# A minibinder against an Alcaligenaceae aldose dehydrogenase family protein

Target: MLARWSRIDVLVNNAAVVTPGDKVGDLSASHWHQALSINLIGAWLMSKWALAPMRRAGRGVVINVASQLGSVAAVGRGAYGTSKAGLIALARAIAVDHADEGIRAMSLSPGAVLTGRVLRRYGDAEAARQALAPRYPSGRLGEVEEIARTALFLMSKDAAFITGTDVRVDGGYTAV

Starting binder, 66 residues: MKIKVPIKVPKPDGNVSFYLNITFDDDNDEDLEKALKKLEDDDDDDEDNEDQKELAKAIIELLKKQ

In silico complex, binder last:
């Protein structure tokens, strides 16, 4: 039986589910468990798999897509936010544990982003901006490409001294 | 660079889930096109993973421009 040893240079831990809008005291145990299992434990499992070939190669980058809600809270988002805070901590742990093996790890924490889902929820971009943008010092929502450009920068040689940190792309949401 | 972007992951407790991992080499235009097609062809769950697919697509599209 051959080992899993394919080369991998970058892992972007991106999979997630959202939970119902229940307050922490009302959220079911099953939804709590689901958020942690998929958003956090799933990322650890993927990291475990990717780290093996990265450590053999002496290089690699792990990016955990977290959230502004990994650093601050919103009502009804407690399990989601807990899972995303866990991703920030996990990226820091990977960075510290594996830096001497040529591996960098960081979290990437978006604020609200104009996705197809957000556009459908609010009807159009203007409605989404009116509902959400006042919460941001920048006065606007992010675009998916802005998150993607940051991910590309973080995986590049230009970010070689960036590790163990949470890179916030949130229009200043978590700065106030 | 060989890049892996999980869209769906298994639950640790053994519950059945559908896997979609997008893997591509940014030095290979054919790989980038194959990755985009996999994202478009996945109709298993069109709402639960939409944000994740959009980010993966944006990464691939930016890499095509380099």
């Amino acid at each position: 039986m051959l080992a899993r040893w394919s080369r991998i240079d970058v892992l972007v831990n991106n999979a997630a589910v959202v939970t119902p809008g229940d307050k922490v005291g009302d959220l079911s145990a099953s939804h709590w468990h689901q958020a942690l299992s998929i958003n956090l434990i799933g990322a650890w499992l993927m990291s475990k798999w990717a780290l093996a070939p990265m450590r053999r190669a002496g290089r690699g980058v792990v990016i955990n897509v977290a959230s502004q809600l990994g650093s601050v809270a919103a009502v009804g988002r407690g399990a989601y936010g807990t899972s995303k805070a866990g991703l920030i901590a996990l990226a820091r742990a990977i960075a510290v544990d594996h830096a001497d093996e040529g591996i960098r790890a960081m979290s990437l924490s978006p604020g609200a982003v104009l996705t197809g889902r957000v556009l459908r929820r609010y009807g159009d971009a203007e409605a989404a901006r009116q509902a959400l943008a006042p919460r941001y010092p920048s006065g606007r929502l992010g675009e998916v490409e802005e998150i993607a450009r940051t991910a590309l920068f973080l995986m590049s040689k230009d970010a070689a001294f960036i590790t163990g940190t949470d890179v916030r792309v949130d229009g200043g949401y978590t700065a106030v | 660079m060989k890049i892996k972007v999980p869209i769906k992951v298994p639950k640790p407790d053994g519950n059945v889930s559908f896997y979609l991992n997008i893997t591509f080499d940014d030095d290979n235009d054919e790989d980038l096109e194959k990755a985009l097609k996999k994202l478009e062809d996945d109709d298993d769950d069109d709402e639960d993973n939409e944000d994740q697919k959009e980010l993966a697509k944006a990464i691939i599209e930016l890499l095509k421009k380099q």

All structures here are computed models, and all outcomes are predictions drawn from them rather than measurements.

The binder's first strand pairs with the target around V10 to V12, and the following loop reaches target S37 to M46. Its second helix lies against target V144 to L152, with acidic residues facing target R117 and R120. Each variant is built on the template, the best design so far.

## K4E and P6V

Binder K4 packs against target I8 and L11, while P6 contacts target L11 and M46 and hydrogen-bonds to the A15 backbone. The pair is predicted to benefit binding and becomes the template.

E4 keeps the lysine's contacts, and V6 adds backbone hydrogen bonds to target V12 and N14. Valine supplies the amide hydrogen that proline lacks, which probably extends the strand pairing, although neither mutation is tested alone.

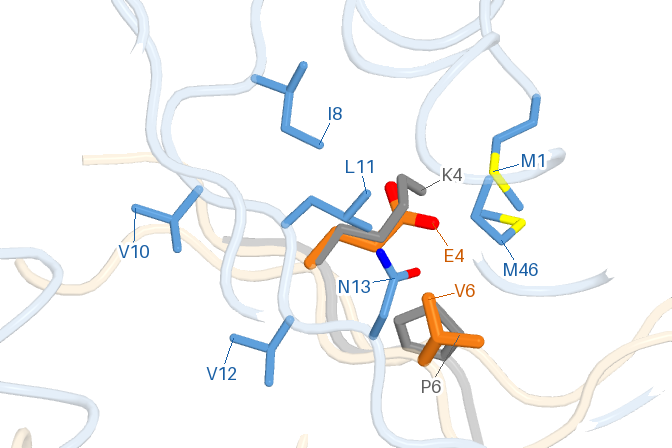
K4E and P6V near target I8, L11, V12 and M46, with old side chains gray, new ones orange and target residues blue. The close-ups each come from a single predicted structure, whose polar contacts are dashed; the text goes by what most predictions agree on, which may be fewer bonds.

## V5A and L63H

Binder V5 rests on target V12, and L63 on target L152. For predicted binding, these mutations are severely detrimental, and the template stays.

Both contacts fade, the pose shifts, and backbone bonds to target D9 and V10 are lost. Alanine may be too small to hold the strand in place, though the histidine could contribute.

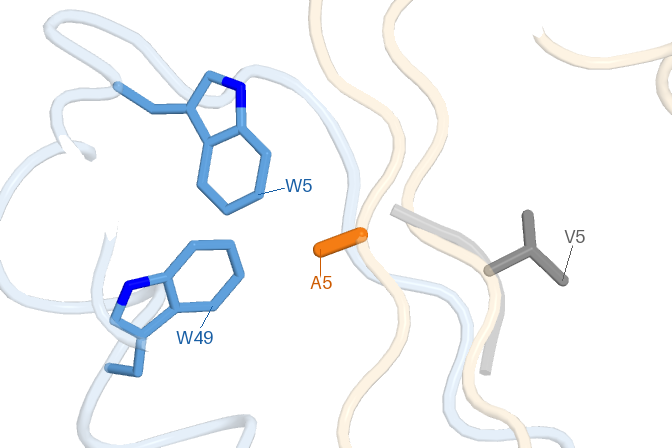
V5A near target W5 and W49, with the old binder superposed on the new pose.

## E4R and L55W

Binder E4 touches target I8 and L11, and the helical L55 packs against target I147 and A148. Placed in the template, the pair seems unfavorable to modelled binding and is dropped.

R4 preserves the glutamate's contacts, whereas W55 reaches target V12, N14, V65 and A151 instead. The indole may be too bulky for the leucine's seat, and arginine may suit the neighborhood of target R7 poorly.

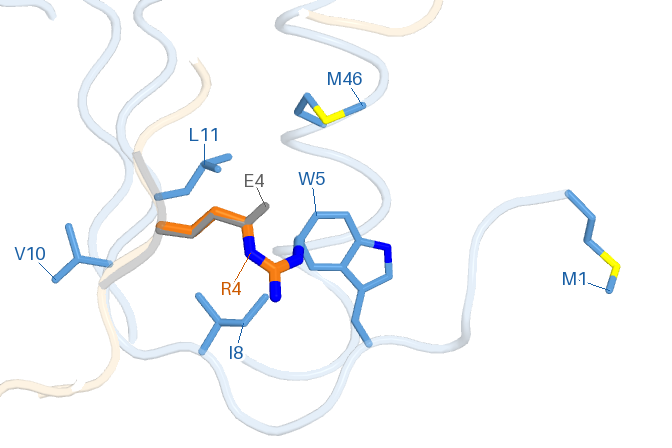
E4R beside target W5, I8, L11 and M46.

## V6L and E54H

Binder V6 pairs with the target backbone and touches M46; E54 contacts target T115 and hydrogen-bonds to the G116 backbone. Computed binding worsens, so neither mutation is kept.

L6 has no stable contact, and H54 trades its partners for target V144. Losing the backbone bonds is the likelier cost, since β-branched valine favors a strand more than leucine does.

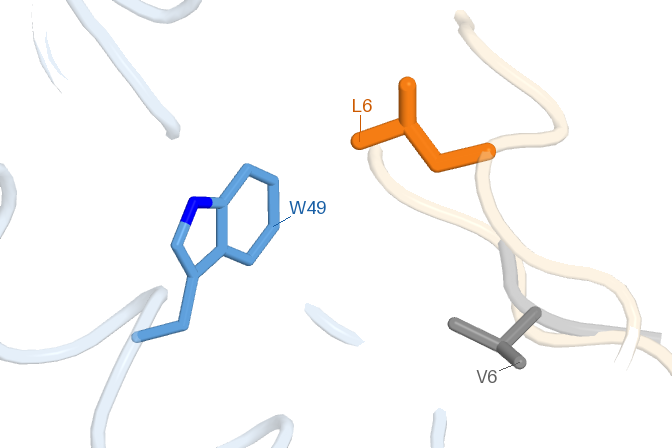
V6L near target W49, with the old binder overlaid on the new pose.

## F18L and L62E

Binder F18 has no persistent target contact, while L62 lies among target E145, A148, R149 and L152. This variant is expected to bind less tightly than the template, which stands.

L18 remains out of contact. E62 forms a salt bridge with target R149 but leaves E145 and A148, suggesting that an ion pair poorly replaces nonpolar packing here.

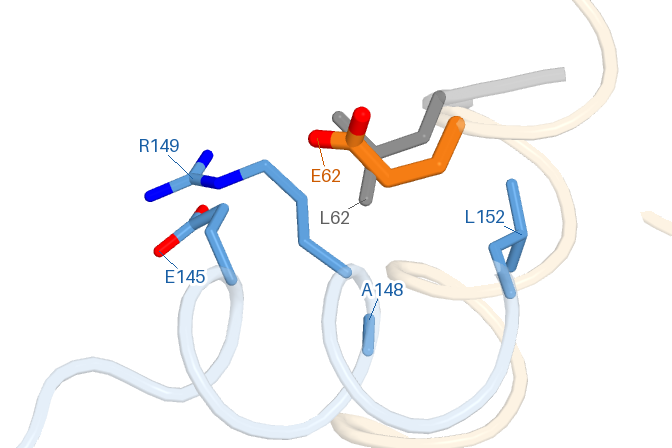
L62E among target E145, A148, R149 and L152.

## M1S and E4L

Binder M1 touches target D9, V10 and M155, and E4 lies on target I8 and L11. Set against the template, the variant is about equal in predicted binding and is not adopted.

S1 retains only target D9, while L4 adds target W49. Either both positions are tolerant or a loss and a gain cancel.

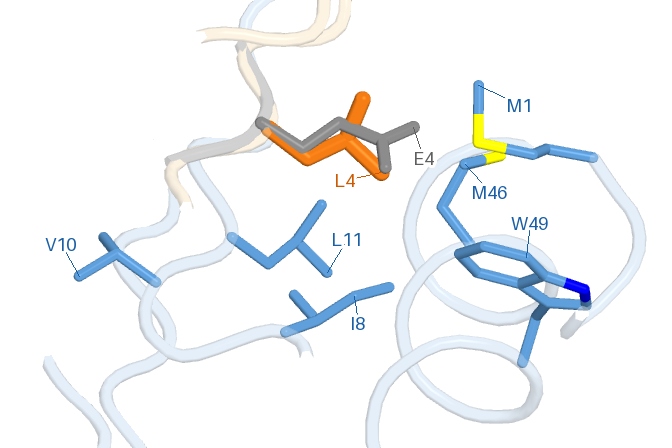
E4L beside target I8, L11, M46 and W49.

## I7A and E47H

Binder I7 grazes target A15, and E47 forms a salt bridge with target R120. Together the mutations are predicted to harm binding greatly, and both are discarded.

A7 makes no lasting contact, the salt bridge disappears, and the pose shifts, pulling the binder's N-terminus off target D9 and M155. The lost charge may matter, or I7 may support the binder's own fold.

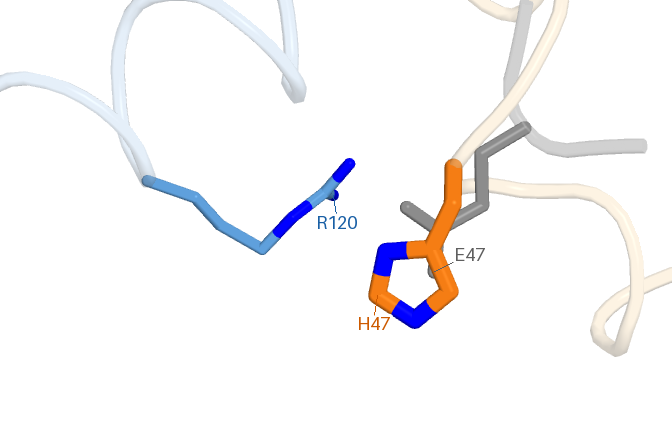
E47H beside target R120.

## E54F and L63K

Binder E54 engages target T115 and G116, and L63 touches target L152. For modelled binding, the pair is detrimental, leaving the template unchanged.

F54 still contacts target T115 but cannot hydrogen-bond to G116, and K63 still reaches L152. A rigid ring may fit poorly, or a charge may be unwelcome against that leucine.

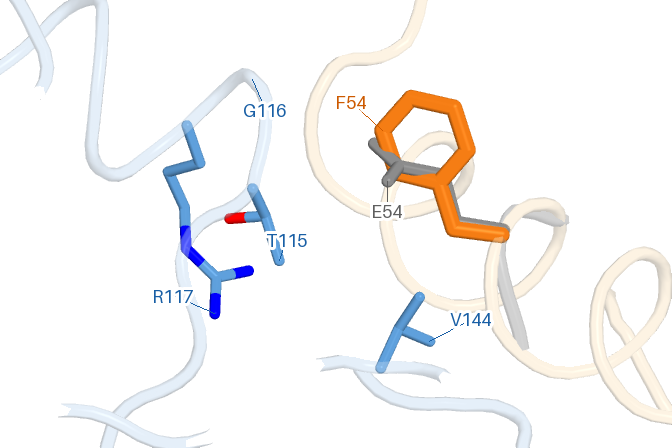
E54F near target T115, G116, R117 and V144.

## E4Y and P12N

Binder E4 contacts target I8 and L11, and P12 touches target S37. These mutations seem inconsequential for predicted binding and are not carried forward.

Y4 exchanges target L11 for W49 and keeps its backbone bonds, while N12 loses contact. Position 4 appears to work mainly through its backbone.

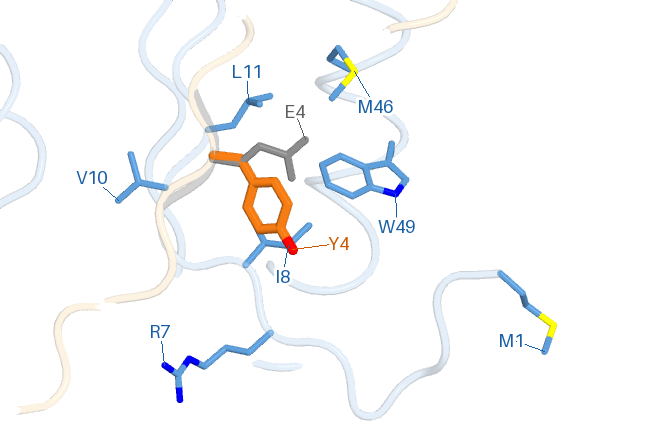
E4Y near target I8, L11, M46 and W49.

## V9N and Q52H

Binder V9 sits against target A15, I38 and G42, and Q52 hydrogen-bonds to target N14. Computed binding declines, and the template holds.

H52 adds bonding to target N14 and touches A16, but N9 disengages and the pose shifts. A polar amide probably suits the valine's nonpolar patch badly.

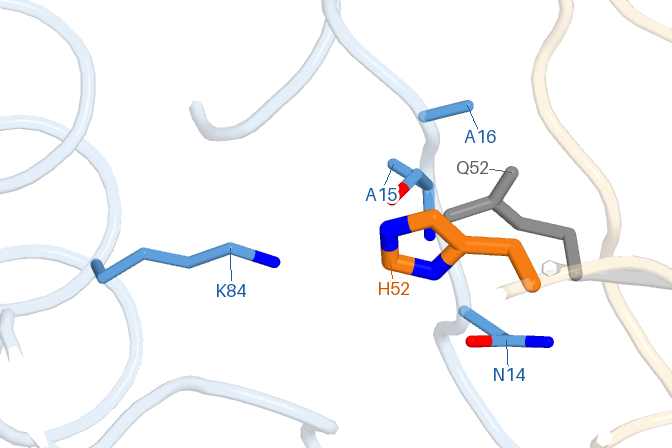
Q52H near target N14, A15 and A16.

## N21I and D25Q

On the binder's second strand, N21 brushes target M1 and M46, and D25 forms a salt bridge with target R7. The variant is expected to bind more weakly and is set aside.

I21 packs against target W5, I8 and W49, and Q25 loses the salt bridge. The pose shifts and binder K2 loses its backbone pairing with target D9, so the new packing may compete with the first strand.

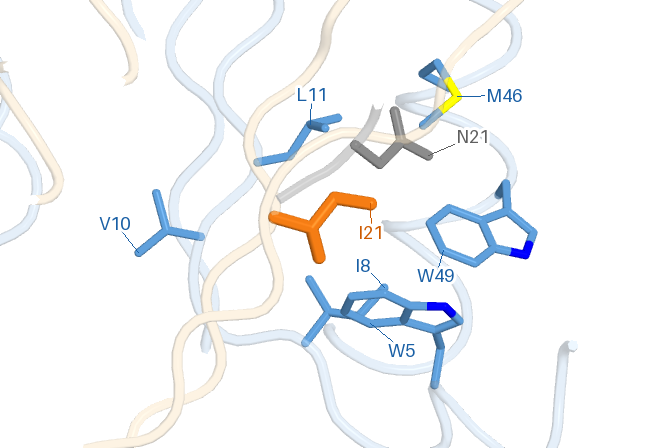
N21I near target W5, I8 and W49, with the old binder superposed on the new pose.

## I7V and P12K

Binder I7 only skims target A15, and P12 rests on target S37. Compared with the template, predicted binding is far inferior, and neither mutation survives.

Neither new residue holds a contact, and the pose shifts. Such small local losses hardly explain the result. P12N was tolerated alongside E4Y, whereas both variants that shorten I7 fare badly, hinting at a structural role for the isoleucine.

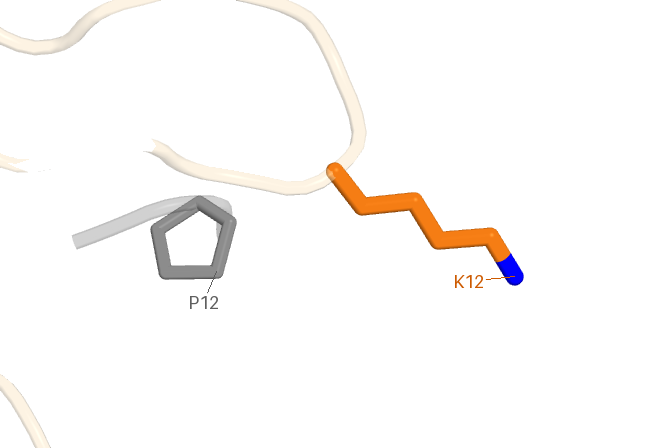
P12K, with the old binder overlaid on the new pose and no target residue near enough to draw.

## K2I and F18E

Binder K2 lies against target R7 and pairs with the backbone of D9 and V10; F18 makes no steady contact. The mutations are predicted to benefit binding, and this variant becomes the template.

I2 keeps the pairing and adds packing on target W5 and I8, while E18 stays off the target. The salt bridge from binder D25 to target R7 is lost. Replacing a positive charge beside that arginine with a strand-favoring hydrophobe plausibly helps, though E18 may contribute indirectly.

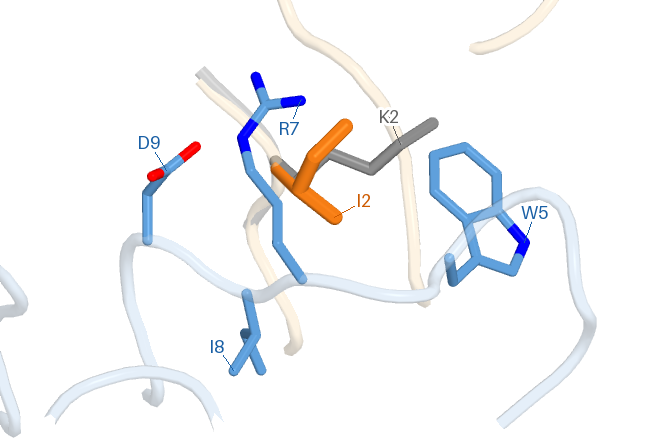
K2I among target W5, R7, I8 and D9.

## E54L and L63A

Binder E54 meets target T115 and G116, and L63 meets target L152. For modelled binding, the pair is neutral, so the template is retained.

L54 moves to target V144, and A63 has only a glancing contact with L152. Neither original interaction looks essential, although new packing on V144 may compensate.

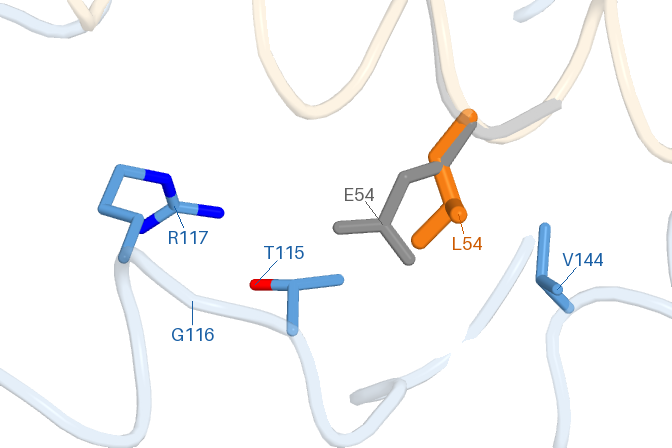
E54L near target T115, G116, R117 and V144.

## I2L and V5T

Binder I2 packs against target W5, R7 and I8, and V5 against target V12. In the template, these mutations appear strongly unfavorable to predicted binding and are rejected.

L2 loses target W5, while T5 still touches V12. The contacts change too little to explain so large a drop, but threonine may bury a hydroxyl in nonpolar surroundings.

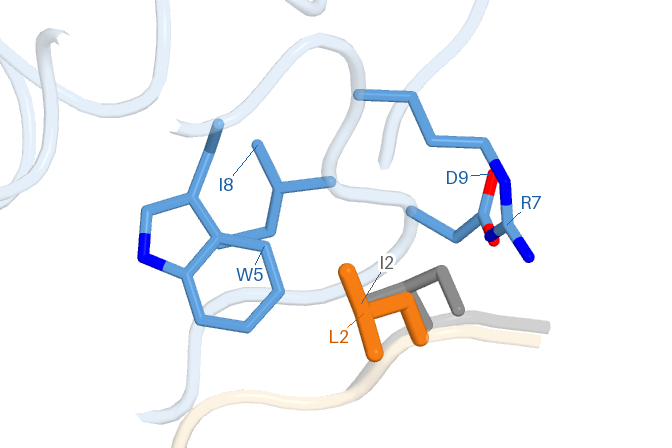
I2L beside target W5, R7, I8 and D9.

## The resulting design

The best design carries K2I, K4E, P6V and F18E. It is predicted to bind far better than the start, with a confidently modelled interface.

Its sequence: MIIEVVIKVPKPDGNVSEYLNITFDDDNDEDLEKALKKLEDDDDDDEDNEDQKELAKAIIELLKKQ

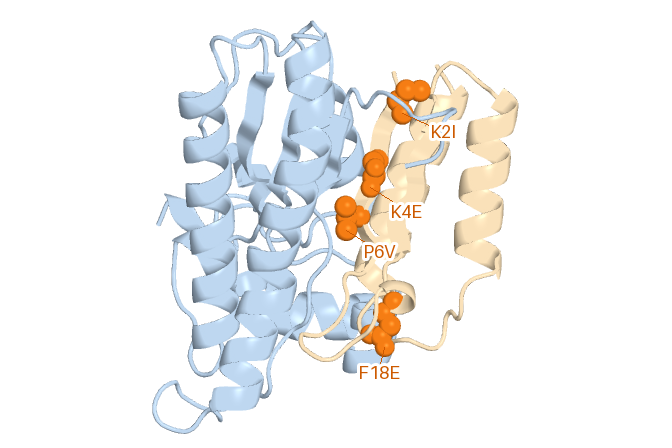
The final complex, with the target pale blue, the binder pale orange and the mutated side chains as orange spheres.

## What the target wants

The predictions favor a binder strand paired with the target backbone from D9 to A15, with β-branched hydrophobes: isoleucine at binder position 2 and valine at 5 and 6. Position 4 tolerates glutamate, leucine or tyrosine. I7 is worth keeping despite its scant contact, as is nonpolar V9 against target I38.

On the binder helix, the models favor leucines at 55 and 62 against the surface around target A148, and retain acidic residues facing target R117 and R120. Positions 54 and 63 accept leucine and alanine together, but variants with a ring at 54 or a polar residue at 63 fare worse.

With the caveat that every mutation was tested in a pair, the predictions argue against proline at 6, a smaller or polar residue at 5, tryptophan at 55, glutamate at 62, and added contacts that come at the expense of strand pairing.